A nanobody against an HTH HARE-type domain

The target is an HTH HARE-type domain-containing protein from Methylobacteriaceae, and the sequence used here may be just one domain of it. The site spans a helix, the loop after it, short strands and the C-terminal tail, mixing acidic side chains with nonpolar ones.

Target sequence: MPAFAVPVEGEAGLSETVLARRYGRAVIEAVLAVLEEVGRPMHASEILARISEQGFSLPGQDPVAALNTRLWKRSGPGGPLKRLGEAVYAPADAEEA

Starting nanobody: QVQLQESGGGLVAAGGSLRLSCAASGNSFSSLPMGWYRQAPGKERELVASIGSDGRTNYADSVKGRFTISRDNAKNTVYLAMASLKPEDTAVYYCAAGKRLVRDSSGEWGLEYKYWGQGTQVTVSS

All structures and binding effects below are inferred by computation, and none has been observed. Numbering runs sequentially along each chain rather than following an antibody scheme. Each design is made from the best design so far and compared with it. Target residues are labelled as such, and all others belong to the binder.

Design 1. Three CDR3 mutations come together: Lys99 to Pro, Gly110 to Thr and Lys114 to Ala. Lys99 forms a salt bridge with target Glu36 and a backbone hydrogen bond with target Glu95, Gly110 grazes target Arg40 and Pro41, and Lys114 pairs with target Glu95. Predicted engagement of the target wanes sharply, and no reliable pose emerges. Removing positive charges that face an acidic surface is a plausible cause, though no mutation is isolated.

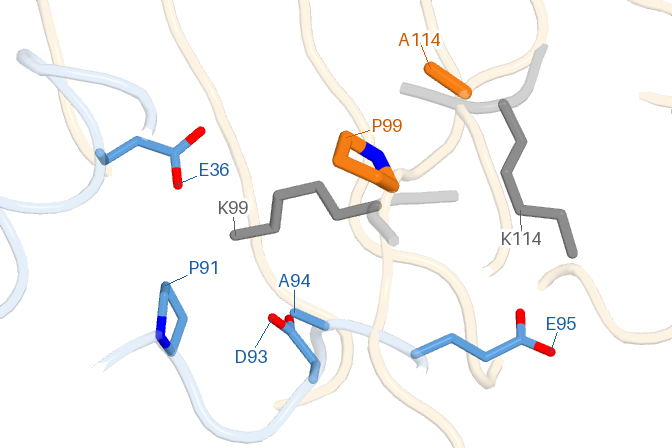
Lys99 to Pro and Lys114 to Ala, laid onto the earlier pose near target Glu36 and Glu95, with old side chains gray, new ones orange and target residues blue. These views use one predicted model apiece and draw its polar contacts as dashes; the description keeps to bonds found in a majority of the models.

Design 2. In CDR3, Leu101 goes to Phe and Tyr113 to Phe. Leu101 rests against target Leu84, Ala94 and Glu96 and shares a backbone hydrogen bond with target Glu95, while Tyr113 hydrogen-bonds to target Glu36. The predicted complex is far looser, and its geometry is uncertain. The ring at 101 may be too bulky, or the lost hydroxyl at 113 may matter.

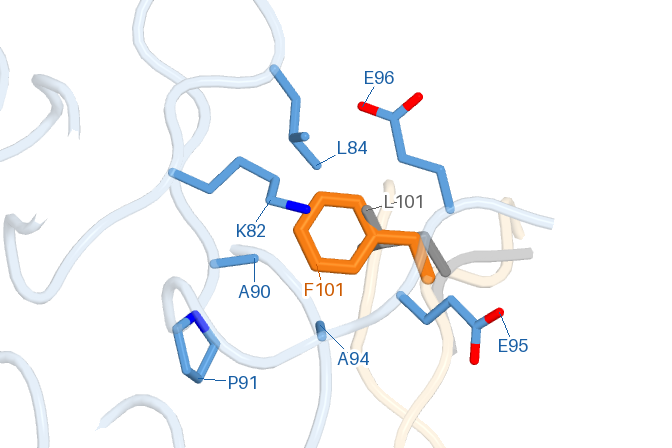
Leu101 to Phe, laid onto the earlier pose near target Leu84, Ala94 and Glu96.

Design 3. The mutations are Gly52 to Thr in CDR2 and Glu108 to Arg in CDR3. Gly52 just brushes target Asp93, and Glu108 has no lasting contact. The target is predicted to find this binder a tighter partner, making it the best design so far. Thr52 lightly meets target Glu36 and Asp93, while Arg108 sits near the like-charged target Arg40. These contacts do not explain the gain, although a more positive binder may suit the acidic site.

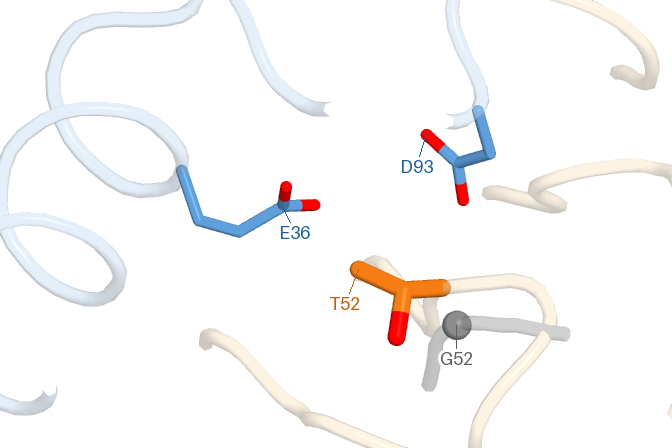
Gly52 to Thr, with target Glu36 and Asp93.

Design 4. Arg56 goes to Ser in CDR2 and Trp109 to Met in CDR3. Arg56 now forms a salt bridge with target Glu29 and leans on target Leu32, and Trp109 covers target Pro41 and Leu84. Together they yield a predicted binder about equal to the best design so far, and are not kept. Ser56 hydrogen-bonds to target Glu29, and Met109 retains only target Pro41. Ser50 loses its hydrogen bond to target Glu36, but Leu111 gains a backbone one with target Gly39, so gains may offset losses.

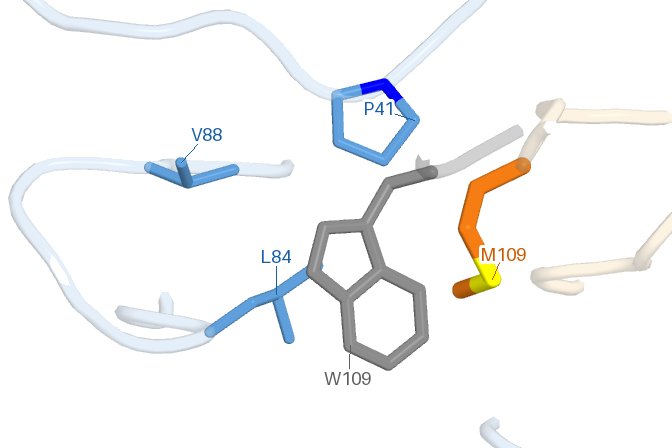
Trp109 to Met, with target Pro41, Leu84 and Val88.

Design 5. Thr52 goes to Asp and Leu101 to Pro. Thr52 lies beside target Glu36 and Asp93, and Leu101 joins target Leu84 and the tail. With both mutations, predicted affinity falls steeply, and the binder cannot be placed reliably. Asp52 would bring negative charge to an acidic patch, and proline lacks the amide hydrogen that may support backbone pairing with target Glu95. Either could be responsible.

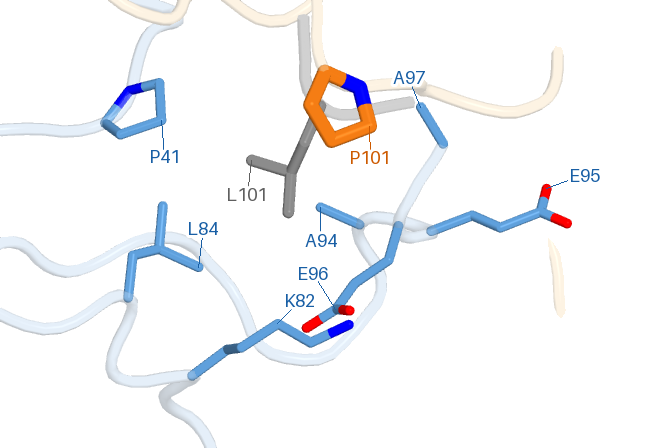
Leu101 to Pro, laid onto the earlier pose near target Leu84, Ala94 and Glu95.

Design 6. The only mutation is Lys99 to His, at the residue linking target Glu36 and Glu95. The binder likely ranks far below the best design so far, and no dependable complex is found. Histidine is shorter and mostly neutral, so it probably cannot replace the salt bridge to target Glu36.

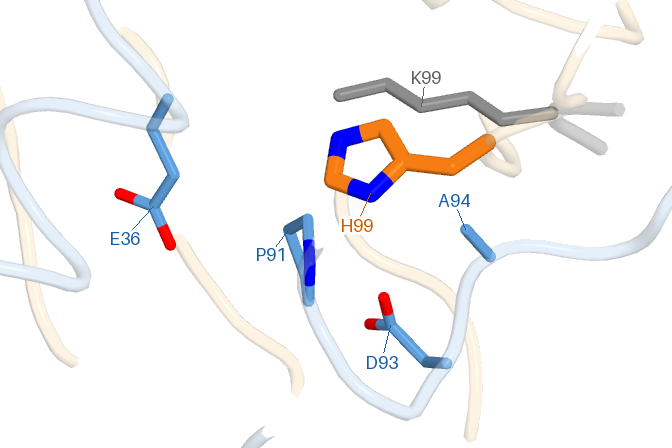
Lys99 to His, with target Glu36, Pro91, Asp93 and Ala94.

Design 7. This design combines Arg56 to Leu, Leu101 to Gly and Leu111 to Arg. Arg56 pairs with target Glu29, Leu101 meets target Leu84 and the tail, and Leu111, in CDR3, lies along target Gly39, Arg40 and Pro41. Computed engagement drops heavily, leaving the pose unresolved. Glycine gives up nonpolar contact, Arg111 would face target Arg40, and Leu56 cannot form a salt bridge, so several causes are possible.

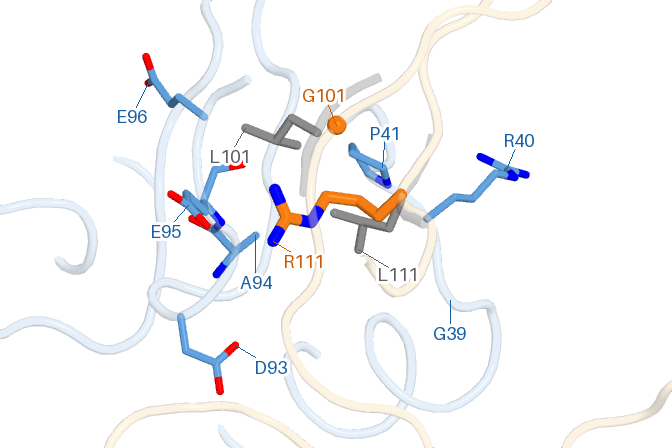
Leu101 to Gly and Leu111 to Arg, laid onto the earlier pose near target Arg40, Pro41 and Ala94.

Design 8. Lys99, the partner of target Glu36, goes to Asn. The modelled complex is far looser, with no trustworthy arrangement. Asparagine can hydrogen-bond but is short and uncharged, which suggests that polarity alone is not enough here.

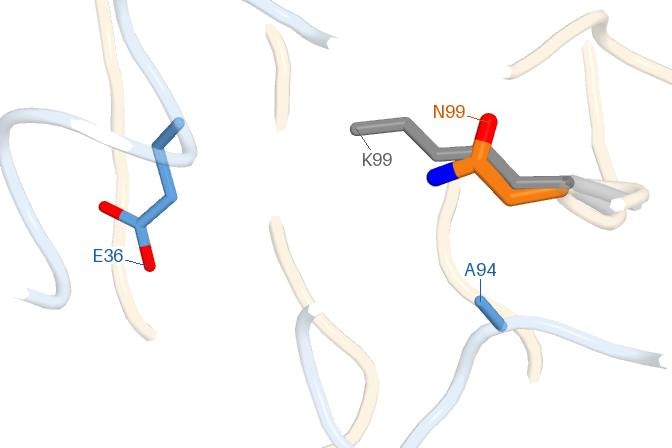
Lys99 to Asn, with target Glu36 and Ala94.

Design 9. The CDR3 mutations are Asp104 to Thr, Gly110 to Thr and Lys114 to Ala. Asp104 makes no steady contact, Gly110 skims target Arg40 and Pro41, and Lys114 forms a salt bridge with target Glu95. The target is expected to find this a much looser partner. The pose shifts, Thr104 and Ala114 stay clear of the target, Thr110 grazes target Pro41, and Arg56 loses target Glu29. Losing Lys114, as in design 1, is a reasonable suspect, but it is not tested alone.

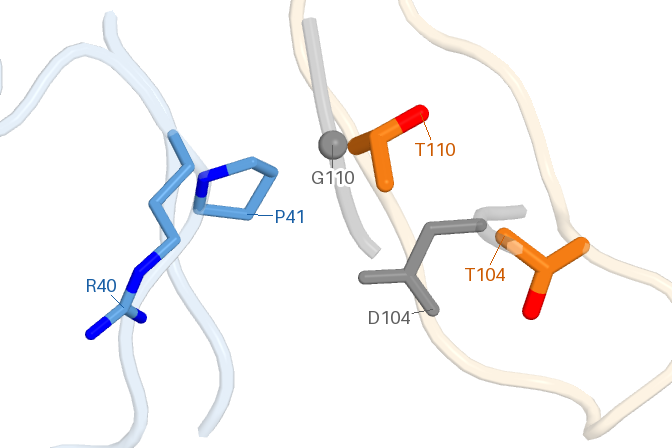
Gly110 to Thr and Asp104 to Thr, with target Arg40 and Pro41.

Design 10. Pro33 goes to Tyr in CDR1 and Ser50 to Arg in CDR2. Pro33 sits against target Asp93, and Ser50 hydrogen-bonds to target Glu36. The pair yields a far looser predicted binder that finds no settled position. Arginine would complement the nearby charge, but these two large side chains together may crowd the interface.

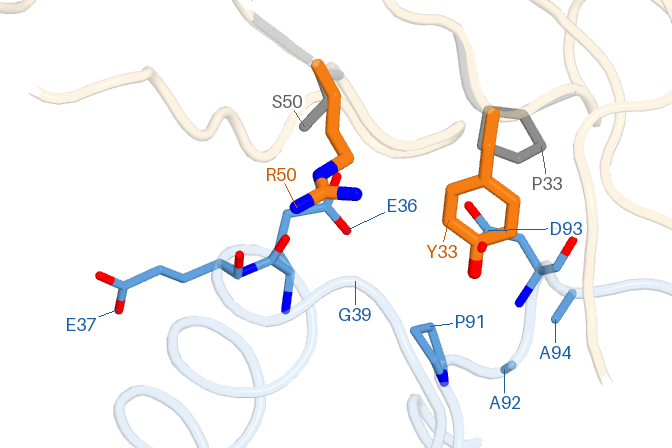
Pro33 to Tyr and Ser50 to Arg, laid onto the earlier pose near target Glu36, Pro91 and Asp93.

Design 11. Pro33 goes to Glu, Ser53 to Asn in CDR2, and Arg100 to Ile in CDR3. Pro33 touches target Asp93, Ser53 hydrogen-bonds to that same residue, and Arg100 brushes target Glu95. Should the binder carry all three, its computed affinity falls a long way. No convincing pose remains. Glu33 could repel target Asp93, while the other mutations may disturb hydrogen bonding and remove useful positive charge.

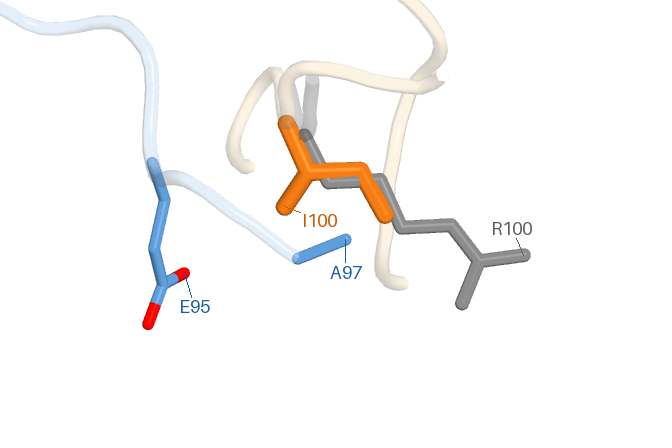
Arg100 to Ile, with target Glu95 and Ala97.

Design 12. Leu101 goes to Phe and Leu111 to Tyr. The first leucine meets target Leu84 and Ala94, and the second lines the target loop from Gly39 to Pro41. This binder is predicted to rank far below the best design so far, and its placement is unclear. Design 2 also carries Phe101, hinting that a ring fits poorly there, but Tyr111 may contribute.

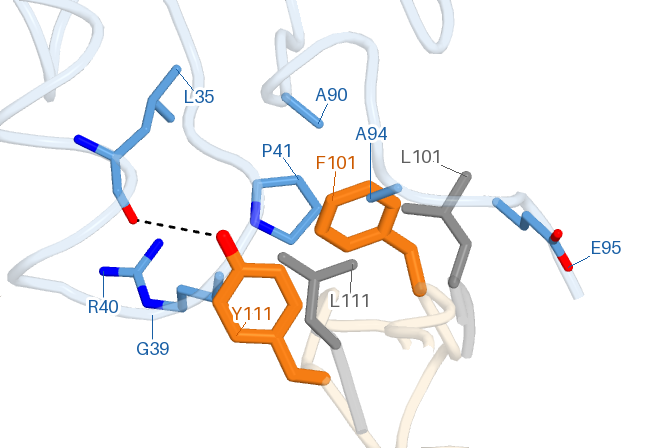
Leu101 to Phe and Leu111 to Tyr, with target Gly39, Arg40, Pro41 and Ala94.

Design 13. The mutations are Pro33 to Tyr, Arg56 to Met and Gly110 to Tyr. Pro33 abuts target Asp93, Arg56 meets target Glu29 and Leu32, and Gly110 is at the edge of target Arg40 and Pro41. Predicted engagement persists about unchanged, and the design is set aside. In a shifted pose, Tyr33 touches target Pro91 and makes a backbone hydrogen bond to target Asp93, Met56 rests on target Arg25, Ile28, Glu29 and Pro80, and Tyr110 grazes target Gly39. Framework Tyr37 hydrogen-bonds to target Glu36, while Ser50 and Ser53 lose their hydrogen bonds. One set of contacts seems to substitute for another, and Tyr33 is tolerated in this setting.

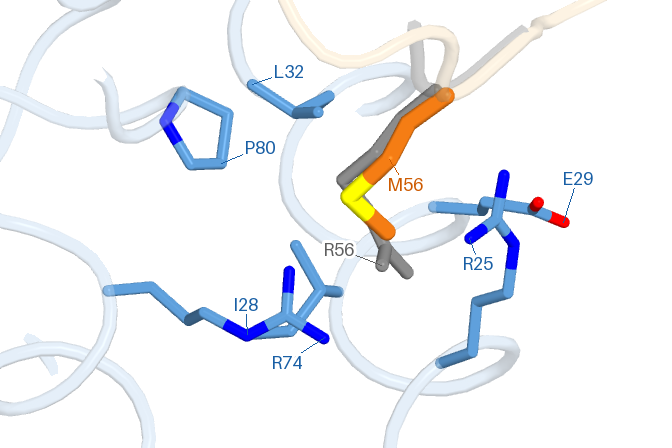
Arg56 to Met, with the old binder laid onto the new pose near target Arg25, Ile28, Glu29 and Pro80.

Design 14. Asn58 goes to Arg in CDR2, Arg100 to Ser and Leu111 to Arg. Asn58 lies against target Glu36 and Glu37, Arg100 skims target Glu95, and Leu111 follows the target loop around Arg40. The complex is likely much looser, and no credible pose is obtained. As in design 7, Arg111 may be repelled by target Arg40, though the other mutations could share the blame.

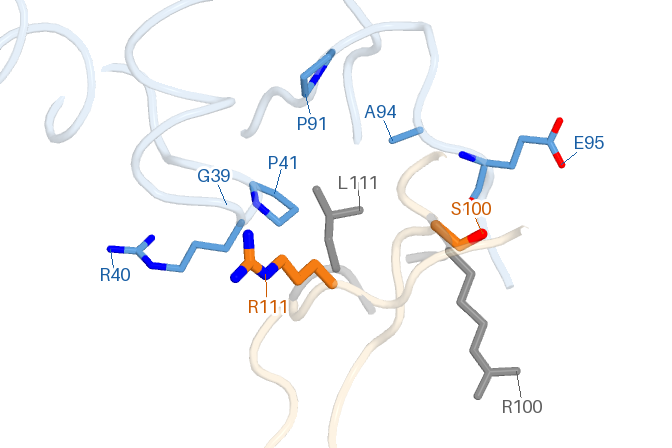
Leu111 to Arg and Arg100 to Ser, with target Arg40, Pro41 and Glu95.

Design 15. Ser53 goes to Ala, Lys99 to Arg and Gly110 to Gln. Ser53 hydrogen-bonds to target Asp93, Lys99 links target Glu36 and Glu95, and Gly110 makes only glancing contact. The target is predicted to find this a looser partner. Arg99 forms salt bridges with target Glu36 and Asp93, and Gln110 stays peripheral. Ala53 loses touch with the target, Arg56 loses target Glu29, and Leu111 leaves target Arg40 and Pro41. These losses may outweigh the gains, which include added contacts for Leu101.

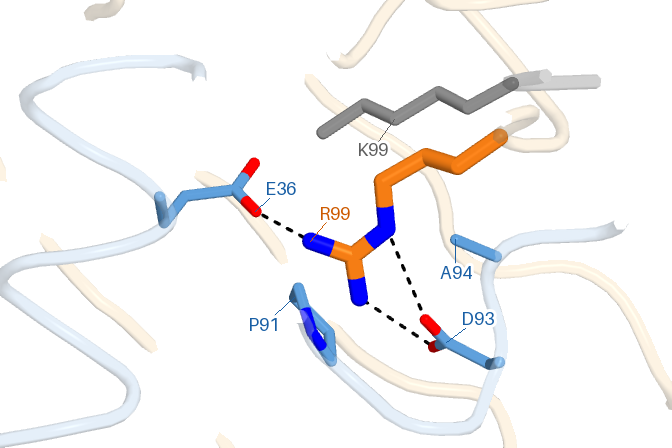
Lys99 to Arg, with target Glu36, Pro91, Asp93 and Ala94.

Design 16. CDR3 receives Leu101 to Ile, Gly110 to Thr and Glu112 to Lys. Leu101 touches target Leu84, Ala94 and Glu96, Gly110 brushes target Arg40 and Pro41, and Glu112 has no steady partner. The three yield a tighter predicted binder, which becomes the best design so far. Ile101 keeps leucine's contacts and backbone hydrogen bond, and also rests on target Ala90 and Glu95. Thr110 remains marginal, Lys112 makes no lasting contact, and Thr52 settles against target Glu36. Better fit at 101 or added positive charge could explain the gain. Thr110 is evidently tolerated here, which points to the other mutations in designs 1 and 9.

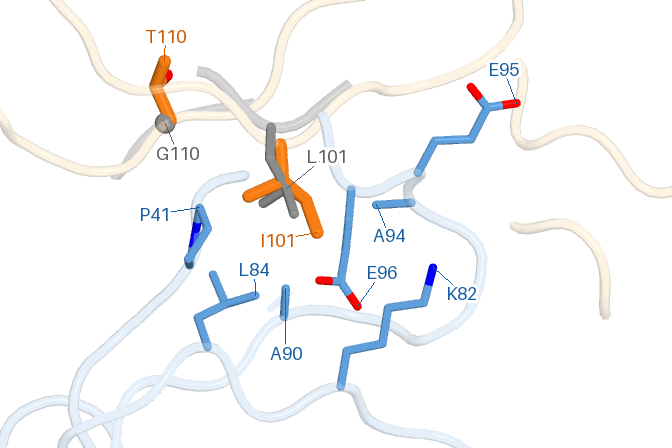
Leu101 to Ile and Gly110 to Thr, with target Pro41, Leu84, Ala90 and Ala94.

Design 17. Asn58, which lies against target Glu36 and Glu37, goes to Gly. With this mutation, expected affinity falls. Gly58 only grazes target Glu36, and framework Asp61 comes close to the like-charged target Glu37. The asparagine probably supplies useful contact with the helix and may help keep those acids apart.

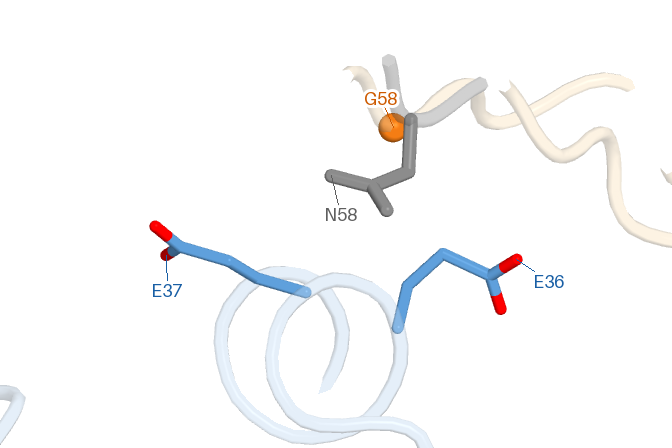
Asn58 to Gly, with target Glu36 and Glu37.

Design 18. Lys99 goes to Arg on its own. The lysine pairs with target Glu36, touches target Ala94 and shares a backbone hydrogen bond with target Glu95. The binder likely ranks above the best design so far, and the mutation is kept. Arg99 preserves those contacts, adds a salt bridge to target Asp93 and lies against target Pro91. Asn58 gains a hydrogen bond to the backbone of target Glu36, while Ser50 loses its bond to that residue. The broad guanidinium group seems able to span both acids, suggesting that the loss in design 15 comes from the accompanying mutations.

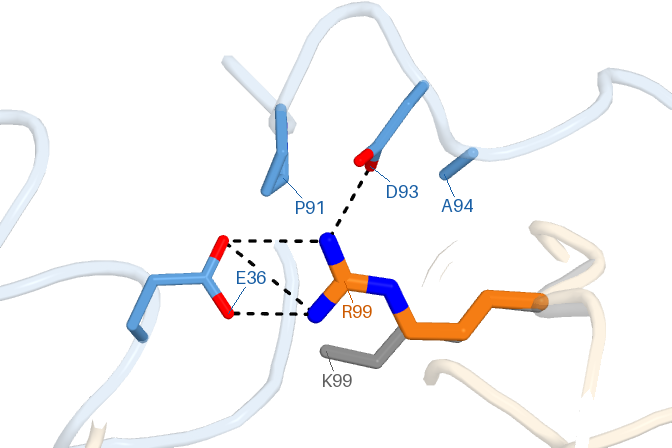
Lys99 to Arg, with target Glu36, Pro91, Asp93 and Ala94.

Design 18 is the best overall, with a confidently modelled interface and predicted binding far better than at the start. It carries Gly52 to Thr, Lys99 to Arg, Leu101 to Ile, Glu108 to Arg, Gly110 to Thr and Glu112 to Lys.

Final nanobody: QVQLQESGGGLVAAGGSLRLSCAASGNSFSSLPMGWYRQAPGKERELVASITSDGRTNYADSVKGRFTISRDNAKNTVYLAMASLKPEDTAVYYCAAGRRIVRDSSGRWTLKYKYWGQGTQVTVSS

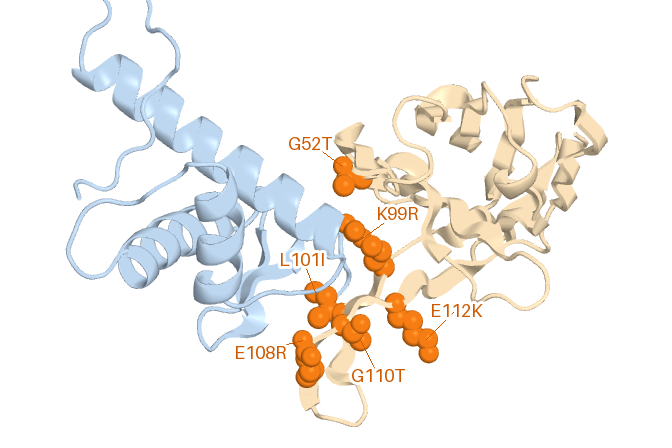
The whole final complex, with the target pale blue, the binder pale orange and side chains that differ from the start as orange spheres.

For this target, the predictions favor a binder that answers the acidic residues with positive or hydrogen-bonding groups and covers the nonpolar patch beside them. The clearest preference is at position 99, for a long, positive side chain, ideally arginine, between target Glu36 and Asp93. Asn58 against the target helix also has support from a single mutation. Evidence from combined mutations favors a branched aliphatic residue at 101 against target Leu84 and Ala94, leucine at 111 along the target loop, Ser53 at target Asp93 and Lys114 at target Glu95. Backbone pairing of positions 99 and 101 with target Glu95 persists from the starting design to the final one. Arg56 and Trp109 contribute contacts but appear more replaceable.

The predictions argue against short or neutral residues at 99 and glycine at 58. Less certainly, they disfavor phenylalanine, proline or glycine at 101, acids at 33 or 52, and arginine at 50 or 111, so added positive charge appears useful only where there is room and a suitable neighborhood for it.